Binding a DUF4189 domain with a nanobody

The target is a DUF4189 domain-containing protein from the Rhizobium/Agrobacterium group.

Target sequence: MSNWKRTATAVISALAFLGLGAATAHADSFGAISLSPKTGATGWSYDYSSRSEADEVAQSHCDRNAGDCRVAIWFKNGCGAVARGADGGWGSNWAPGSRRAQRAALAACSNHSDSCRVIRWQCSGAN

The binder is a nanobody of 123 residues.

Starting sequence: ELQLVESGGGLVQAGGSLTVSCAASGFNFSAFPMGWSRQAPGKERELVAMIYGDGDTYYADTVEGRFTISRDNAKNTLYLQMNSLKPEDTAMYYCVANRGGSPYDDPGDSEYWGQGTQVTVSG

Here is the predicted structure of the unmutated complex.
Amino acid sequence: MSNWKRTATAVISALAFLGLGAATAHADSFGAISLSPKTGATGWSYDYSSRSEADEVAQSHCDRNAGDCRVAIWFKNGCGAVARGADGGWGSNWAPGSRRAQRAALAACSNHSDSCRVIRWQCSGAN
Amino acid sequence: ELQLVESGGGLVQAGGSLTVSCAASGFNFSAFPMGWSRQAPGKERELVAMIYGDGDTYYADTVEGRFTISRDNAKNTLYLQMNSLKPEDTAMYYCVANRGGSPYDDPGDSEYWGQGTQVTVSG
């Protein structure tokens, strides 16, 4: 007497596969770090929909504190870092995670200074 | 002048394996982070794997455990070994060199891309 009670539940599984395609429309999350080479002041940005917006925000932030700011690094769905030495040499880089970004920035800085330290790092859409 | 040339792409059955290679020239290969990004039709580019100067590696969650990045500094060649391939791994695979920014380099030039090699996984 149970054959007409089996109106199960076939609807759920088909939609799961369509969701995979839609997930790839995930918007990029852009960030940037700007630096004053003369003073070491920084500006930063995250969670922007374009590189140009991220660059402008980081630059405006840095410009509040120095007159020679320029974008040192931009990144998306990842992290950026800037390192600087006591003599004003600097380097920057990015990576998917903050620890790796900092190591990469130190490596870039070491080509231009002996005493590099990370002075700023930032993530956008990542950790 | 910096050049990245990918090779080794092709058609492979689901569950199969493939290695892609990237020949690099024009820079200090061992000093910079190197990696692979991929782009499937109609999708955004995805960072797949990176290898850093100290030998540390990164893998996207979608490939971890199946893909292995490595490099041969003597040959200036980057490798991606791809095992247990799935149809969703079908994409153009790009070699990426990440130089970073400095007093002498524009951050817009921090990332270099090859022309790509196509990987197609069927079945």
């Amino acid at each position: 007497m149970s054959n007409w009670k089996r109106t199960a539940t076939a609807v759920i599984s088909a939609l799961a596969f369509l969701g995979l395609g839609a997930a790839t429309a995930h918007a990029d999350s852009f960030g940037a770090i700007s630096l004053s080479p003369k003073t070491g002041a920084t500006g930063w940005s995250y969670d922007y929909s374009s590189r140009s917006e991220a660059d402008e925000v980081a630059q405006s932030h840095c410009d509040r504190n120095a007159g020679d700011c320029r974008v040192a690094i931009w990144f998306k769905n990842g992290c950026g870092a800037v390192a600087r030495g006591a003599d004003g040499g600097w380097g920057s880089n990015w990576a998917p995670g903050s620890r790796r970004a900092q190591r990469a920035a130190l490596a870039a800085c070491s080509n231009h200074s002996d005493s590099c330290r990370v002075i700023r790092w930032q993530c956008s859409g990542a950790n | 002048e910096l050049q990245l040339v990918e090779s080794g792409g092709g058609l492979v059955q689901a569950g199969g394996s493939l290695t892609v290679s990237c020949a690099a020239s024009g820079f200090n290969f061992s000093a910079f982070p190197m990696g692979w990004s991929r782009q499937a039709p109609g999708k955004e580019r995805e960072l797949v794997a990176m290898i850093y100067g100290d030998g540390d590696t990164y893998y996207a969650d979608t490939v971890e455990g199946r893909f292995t990045i490595s490099r041969d500094n003597a040959k200036n060649t980057l490798y991606l070994q791809m095992n247990s391939l799935k149809p969703e791994d079908t994409a153009m695979y790009y070699c990426v060199a990440n130089r970073g920014g400095s007093p002498y380099d524009d951050p817009g030039d921090s990332e270099y891309w090859g022309q790509g090699t196509q990987v197609t996984v069927s079945g």

The site on the target includes two strands, Arg70 to Trp74 and Trp90 to Ala95, followed by Pro96 and a helical surface bearing Arg100, Arg103 and His112. Numbering is sequential along each chain and follows no antibody scheme. All structures and outcomes here are computed, and none is measured. Each trial mutates the best design so far, called the parent.

1. P103L replaces a CDR3 proline that rests against target Trp90 and His112. Relative to the parent, predicted binding deteriorates. The variant has no reliable pose, so its contacts cannot explain the loss, and the proline stays.

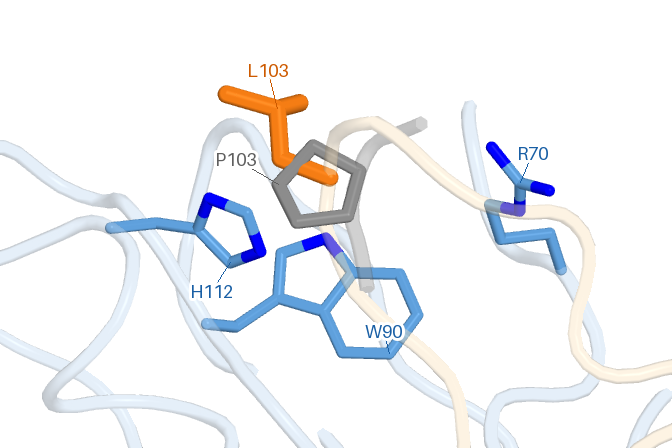
P103L near target Arg70, Trp90 and His112, with the old side chain gray, the new one orange and target residues blue. These views use one predicted model apiece and draw its polar contacts as dashes; the discussion ignores those that don't recur across predictions.

2. Y52F removes the hydroxyl from a CDR2 tyrosine lying against target Arg100. The variant is predicted to outperform the parent by a wide margin. Phe52 touches target Ala95 as well as Arg100, binder Met50 meets target Pro96, and binder Ser102 gains a backbone hydrogen bond to target Arg70. A wholly nonpolar ring probably suits this patch because it has no hydroxyl to strip of water. This becomes the parent.

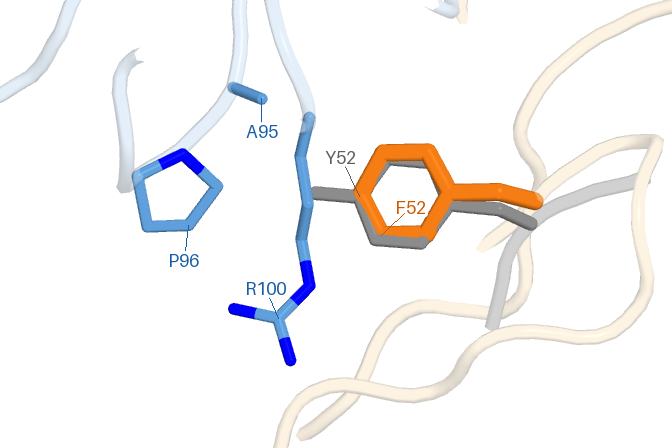
Y52F beside target Ala95, Pro96 and Arg100.

3. F52H+D54E changes the ring on target Ala95 and Arg100 and lengthens the aspartate paired with target Arg103. Engineered into the parent, these mutations greatly loosen predicted binding. No dependable pose emerges. A more polar ring or a displaced charge could be responsible, and neither is kept.

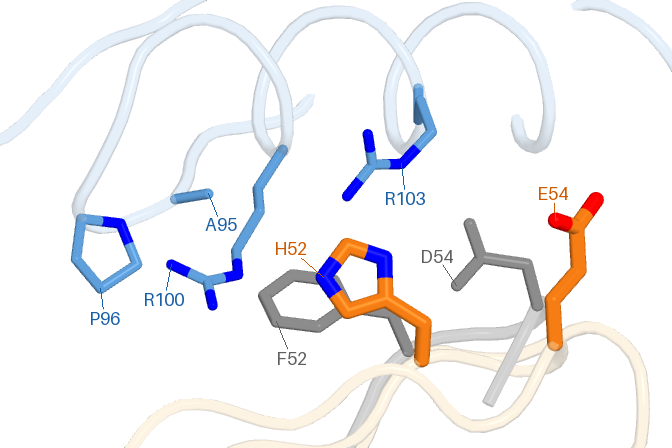
F52H+D54E laid onto the parent's pose, with target Ala95, Pro96, Arg100 and Arg103.

4. The binder is altered by N98H+Y104H in CDR3, where Asn98 hydrogen-bonds to target Asn93 and Trp94, and Tyr104 leans on target His112. Its modelled grip is thereby tightened. His98 loses some hydrogen bonding but keeps a backbone bond to target Asn93 and still bonds to and packs against Trp94. His104 only grazes target His112, and binder Ser102 loses its bond to target Arg70. These contacts do not explain the gain, and neither mutation can take sole credit. Both are carried forward.

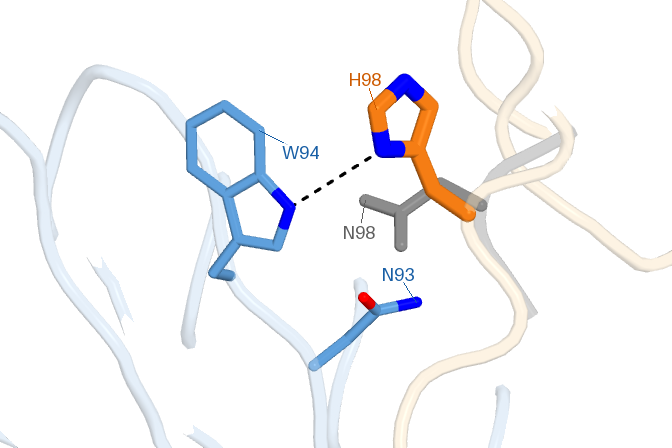
N98H beside target Asn93 and Trp94.

5. G101H+S110R changes a glycine whose backbone bonds to target Ser92 and a serine that hydrogen-bonds to target Trp74. If you make both mutations, predicted binding stays about level. His101 keeps the backbone pairing and reaches target Trp90, while Arg110 lies along target Ile73, Trp74 and Trp94 and bonds to the Trp74 backbone. Other CDR3 contacts with target His112 and Arg70 disappear, perhaps cancelling these gains. The parent is retained.

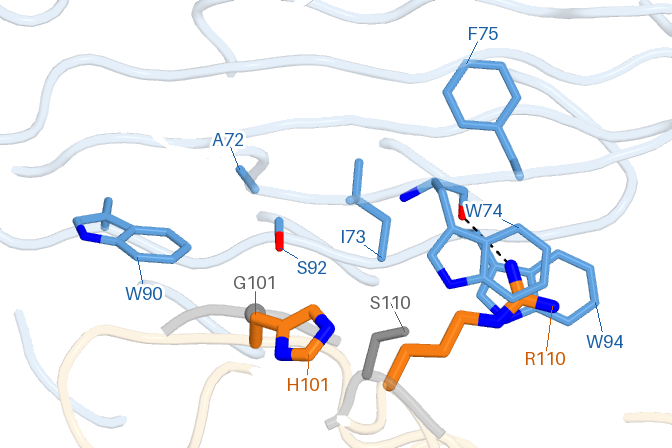
G101H+S110R among target Ile73, Trp74, Trp90, Ser92 and Trp94.

6. G100I+P103L replaces a glycine that skims target Ile73, Ser92 and Asn93, along with the proline on target Trp90 and His112. As a result, much predicted affinity is lost. The variant cannot be placed with confidence and is dropped. Glycine and proline both have unusual backbone preferences, so replacing them may reshape CDR3.

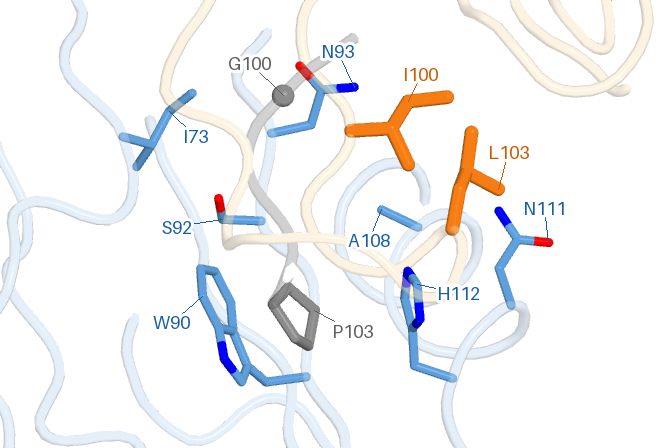
G100I+P103L laid onto the parent's pose, near target Ile73, Trp90, Ser92, Asn93 and His112.

7. P103W puts a large aromatic in place of the proline on target Trp90 and His112. Computed binding deteriorates relative to the parent. Trp103 keeps both partners and adds target Gly89, but binder Ser102 comes away from target His112. The bulk may disturb the neighbouring loop, and the mutation is discarded.

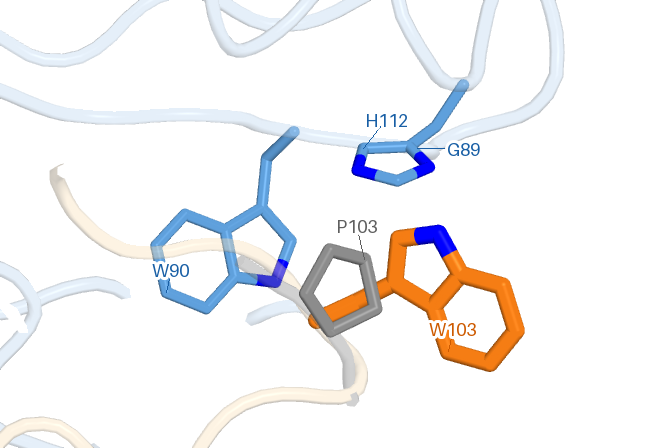
P103W with target Gly89, Trp90 and His112.

8. H98N+P103L exchanges the histidine bonded to target Asn93 and Trp94 and the proline against target Trp90 and His112. The variant is predicted to underperform the parent. Asn98 recovers its earlier hydrogen bonds, while Leu103 touches only target Trp90. New contacts elsewhere with target Ala72, Trp94 and His112 apparently fail to compensate. Leucine was already unfavorable alone, so the asparagine's share is unclear. Neither is kept.

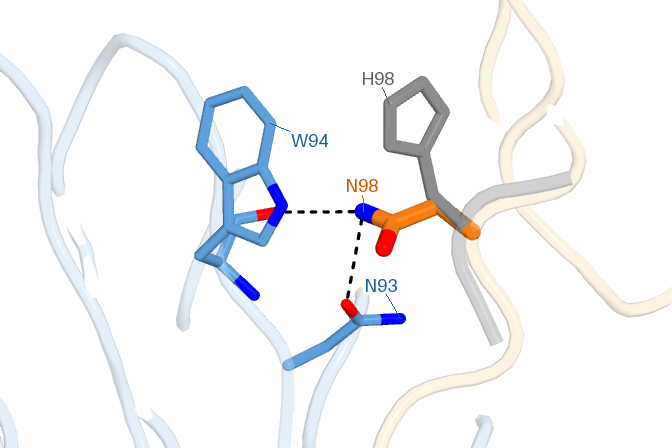
H98N near target Asn93 and Trp94, with the parent laid onto the new pose.

9. D56E lengthens a CDR2 aspartate that forms salt bridges with target Arg100 and Arg103. Engineered into the parent, it loosens predicted binding. Glu56 pairs only with target Arg100, and binder Asp54 also loses its bridge to target Arg103. Since the charge is unchanged, the shorter side chain probably positions it better. Aspartate stays.

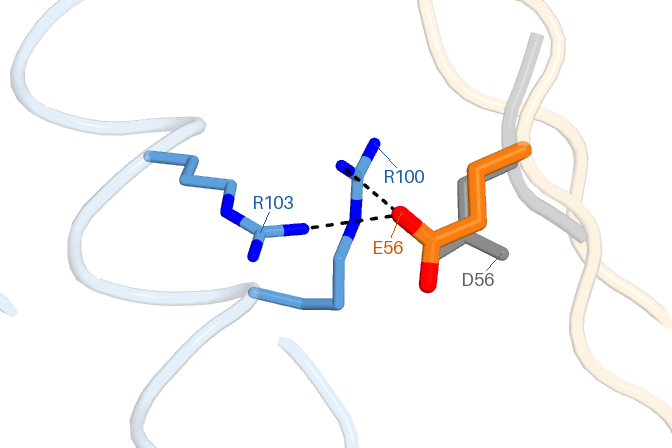
D56E facing target Arg100 and Arg103.

10. The binder is altered by P103I, again at the proline touching target Trp90 and His112. Its modelled grip is loosened. Ile103 retains both partners, binder Ser102 hydrogen-bonds to target His112, and binder Pro107 meets target Ala72. The contacts do not explain the loss, but the results with leucine, tryptophan and isoleucine suggest that proline's ring holds the loop in a useful shape. The parent stands.

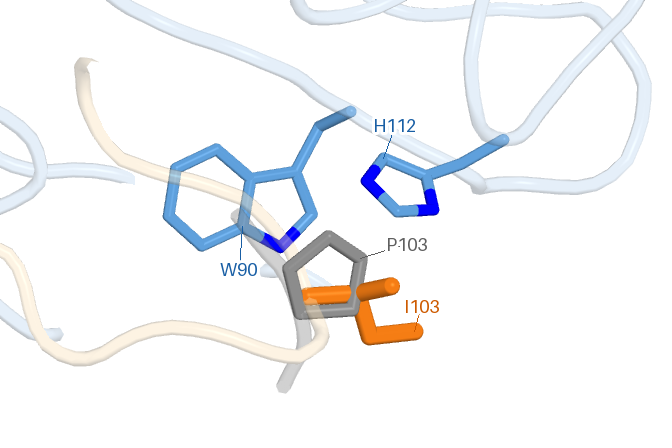
P103I beside target Trp90 and His112.

11. T57S removes a methyl group from a CDR2 threonine whose backbone hydrogen-bonds to target Arg100. If you make this mutation, expected binding goes down. Ser57 has no lasting contact with the target, although binder Phe32 now touches target Ala108. The small, flexible serine may support the local backbone less well. Threonine stays.

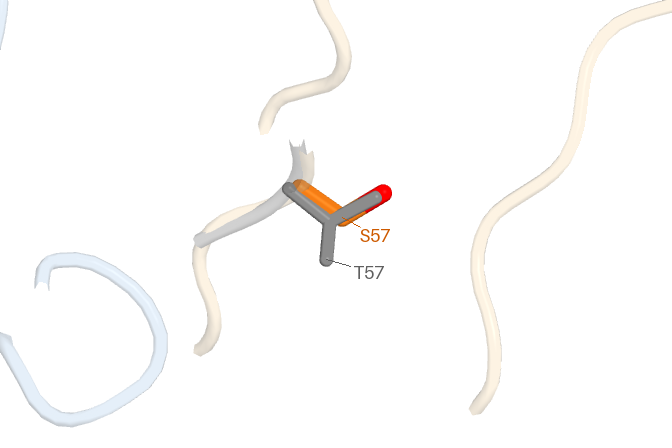
T57S with the parent laid onto the new pose and no target residue near enough to draw.

12. Y58L+H98W replaces the tyrosine on target Pro96 and the histidine bonded to target Asn93 and Trp94. As a result, predicted affinity is lost. Leu58 touches target Pro96 and Arg100. Trp98 keeps the backbone bond and the packing, but neither it nor binder Glu111 now hydrogen-bonds to target Trp94. Those missing bonds or the missing tyrosine ring could account for the decline, and the pair is dropped.

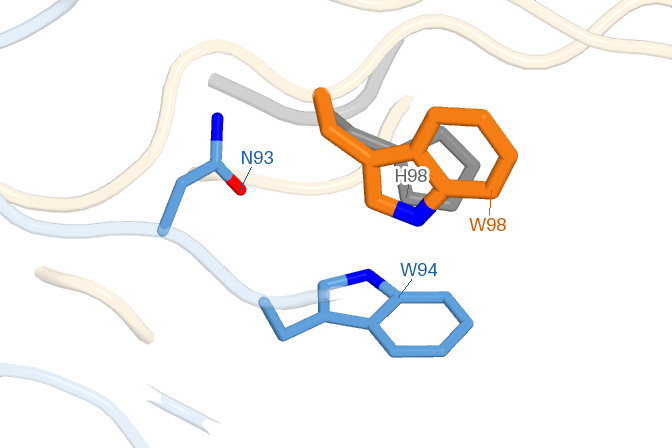
H98W beside target Asn93 and Trp94.

13. G100N+S110M changes the glycine lightly touching target Ile73, Ser92 and Asn93 and the serine bonded to target Trp74. Relative to the parent, predicted binding deteriorates sharply. Asn100 presses on target Asn93 and Ala108, Met110 on target Ile73 and Trp74, and binder Gly108 and Asp109 engage target Arg51. However, binder His98 and Glu111 lose their respective bonds to target Asn93 and Trp94. A side chain at binder position 100 may crowd the strand, though this is never tested alone. Neither mutation is kept.

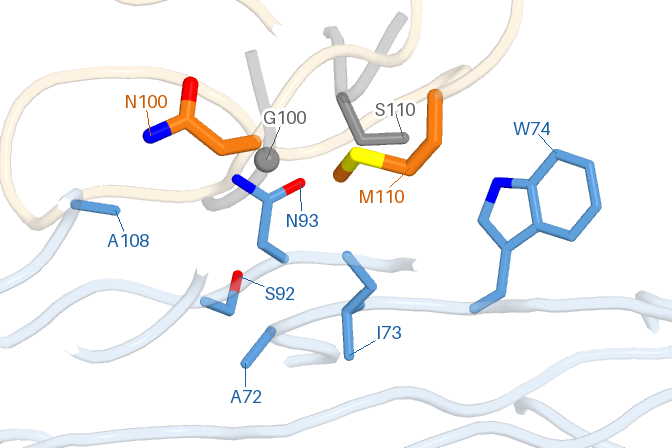
G100N+S110M among target Ile73, Trp74, Ser92, Asn93 and Ala108.

14. H98N+R99W replaces the histidine on target Asn93 and Trp94 and an arginine that brushes target Ser92 and Asn93. The variant is predicted to fall far short of the parent. The binder shifts, Asn98 holds only a hydrogen bond to target Asn93, and Trp99 hardly touches that residue. Binder Glu111 also releases target Trp94. Asparagine bonds well to this strand in other variants, so the tryptophan may be what displaces the loop. The parent stands.

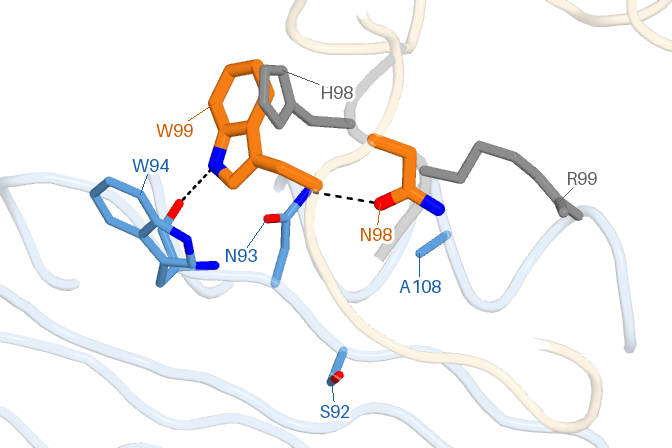
H98N+R99W near target Ser92, Asn93 and Trp94, with the parent laid onto the new pose.

15. G53V adds a side chain at a CDR2 position with no persistent target contact. Engineered into the parent, it tightens predicted binding. Val53 only just reaches target Ala107, but binder Phe52 now also packs against target Ala104. The benefit may be indirect, with valine settling its neighbour against the helix. This becomes the parent.

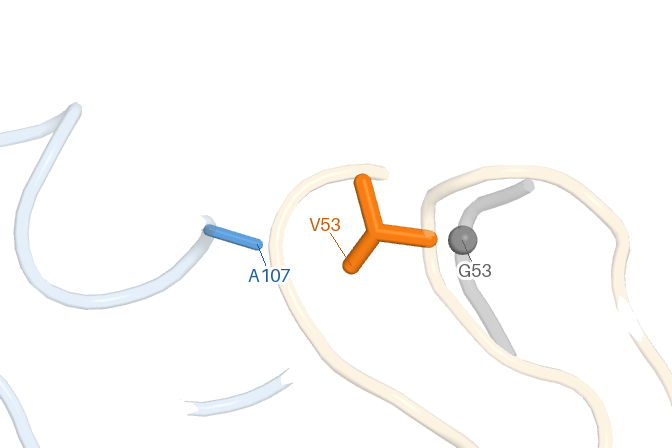
G53V near target Ala107.

16. The binder is altered by T57R, at the threonine whose backbone bonds to target Arg100. Its modelled grip is kept much as it was. Arg57 preserves the bond that serine lost, suggesting that this backbone contact matters more than any particular side chain. The parent is retained.

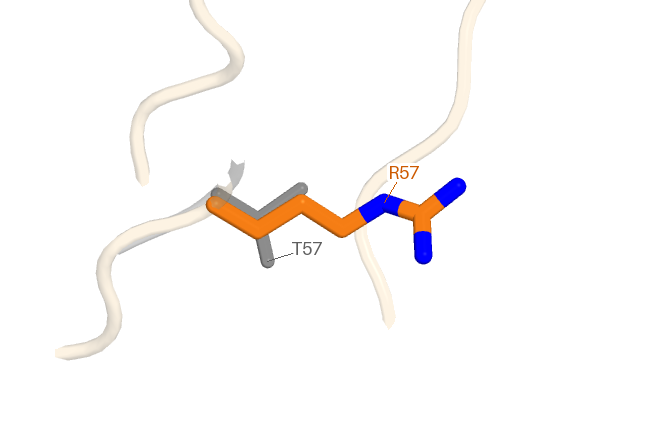
T57R, with no target residue near enough to draw.

17. Y58N puts a small amide in place of the ring lying on target Pro96 and Arg100. If you make this mutation, predicted binding goes down steeply. No trustworthy pose is found, but asparagine is plausibly too short and polar to cover that surface. Tyrosine stays.

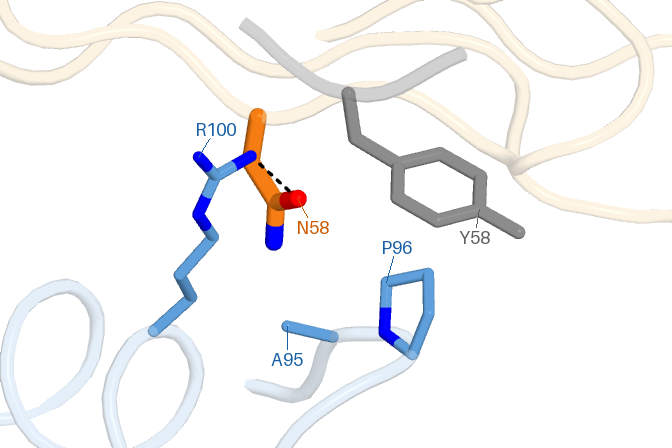
Y58N beside target Ala95, Pro96 and Arg100.

18. H98L replaces the histidine that bonds to target Asn93 and Trp94 and packs against the latter. As a result, a great deal of predicted affinity is lost, and the pose becomes uncertain. Leucine's side chain cannot hydrogen-bond, so nonpolar packing alone is probably insufficient here. Histidine stays.

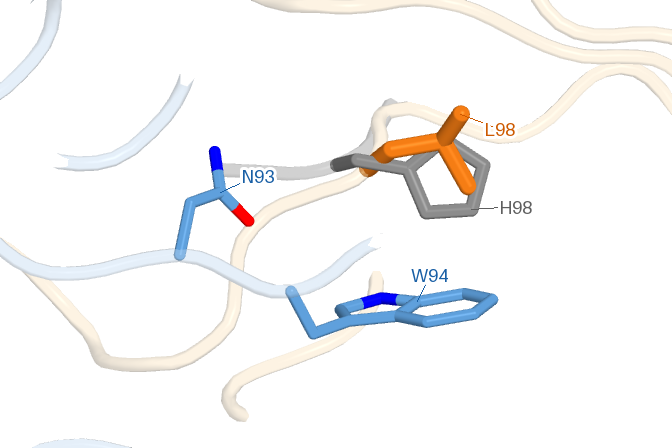
H98L laid onto the parent's pose, beside target Asn93 and Trp94.

The best design is the variant from trial 15, which carries Y52F+G53V+N98H+Y104H. It is predicted to bind far better than the start, and its interface is modelled with confidence.

Final sequence: ELQLVESGGGLVQAGGSLTVSCAASGFNFSAFPMGWSRQAPGKERELVAMIFVDGDTYYADTVEGRFTISRDNAKNTLYLQMNSLKPEDTAMYYCVAHRGGSPHDDPGDSEYWGQGTQVTVSG

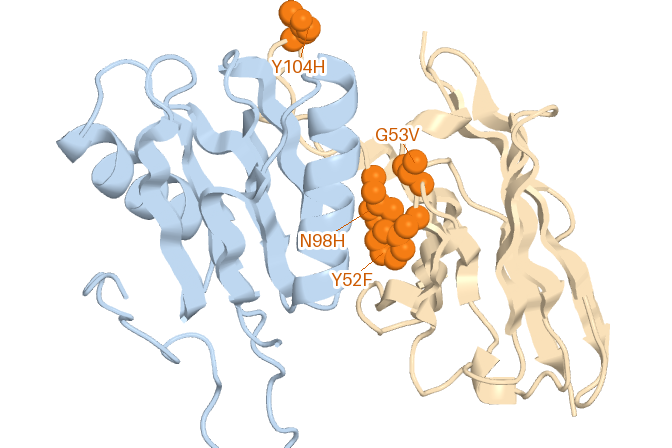
The final complex, with the target pale blue, the binder pale orange and the side chains that differ from the start as orange spheres.

Around the target's helix, the predictions favor nonpolar packing alongside well-placed negative charges. Binder Phe52 covers target Ala95, Arg100 and Ala104, apparently helped by the adjacent valine, while binder Tyr58 supplies a ring against target Pro96 and Arg100. The binder's short acids, Asp54 and Asp56, pair with the target's arginines. Binder position 57 needs a residue that preserves its backbone bond, as threonine and arginine do.

Along the strands, the predictions favor a side chain at binder position 98 that both packs on and hydrogen-bonds to target Trp94, as histidine does. They also favor proline at binder position 103 and, less certainly, glycine at 100. The binder backbone at 101 pairs with target Ser92, and binder Ser110 and Glu111 bond to target Trp74 and Trp94 respectively. The changes to avoid in the binder are a longer acid at 56, serine at 57, a small polar residue at 58, leucine at 98 and bulky replacements for Pro103, even when they add contacts.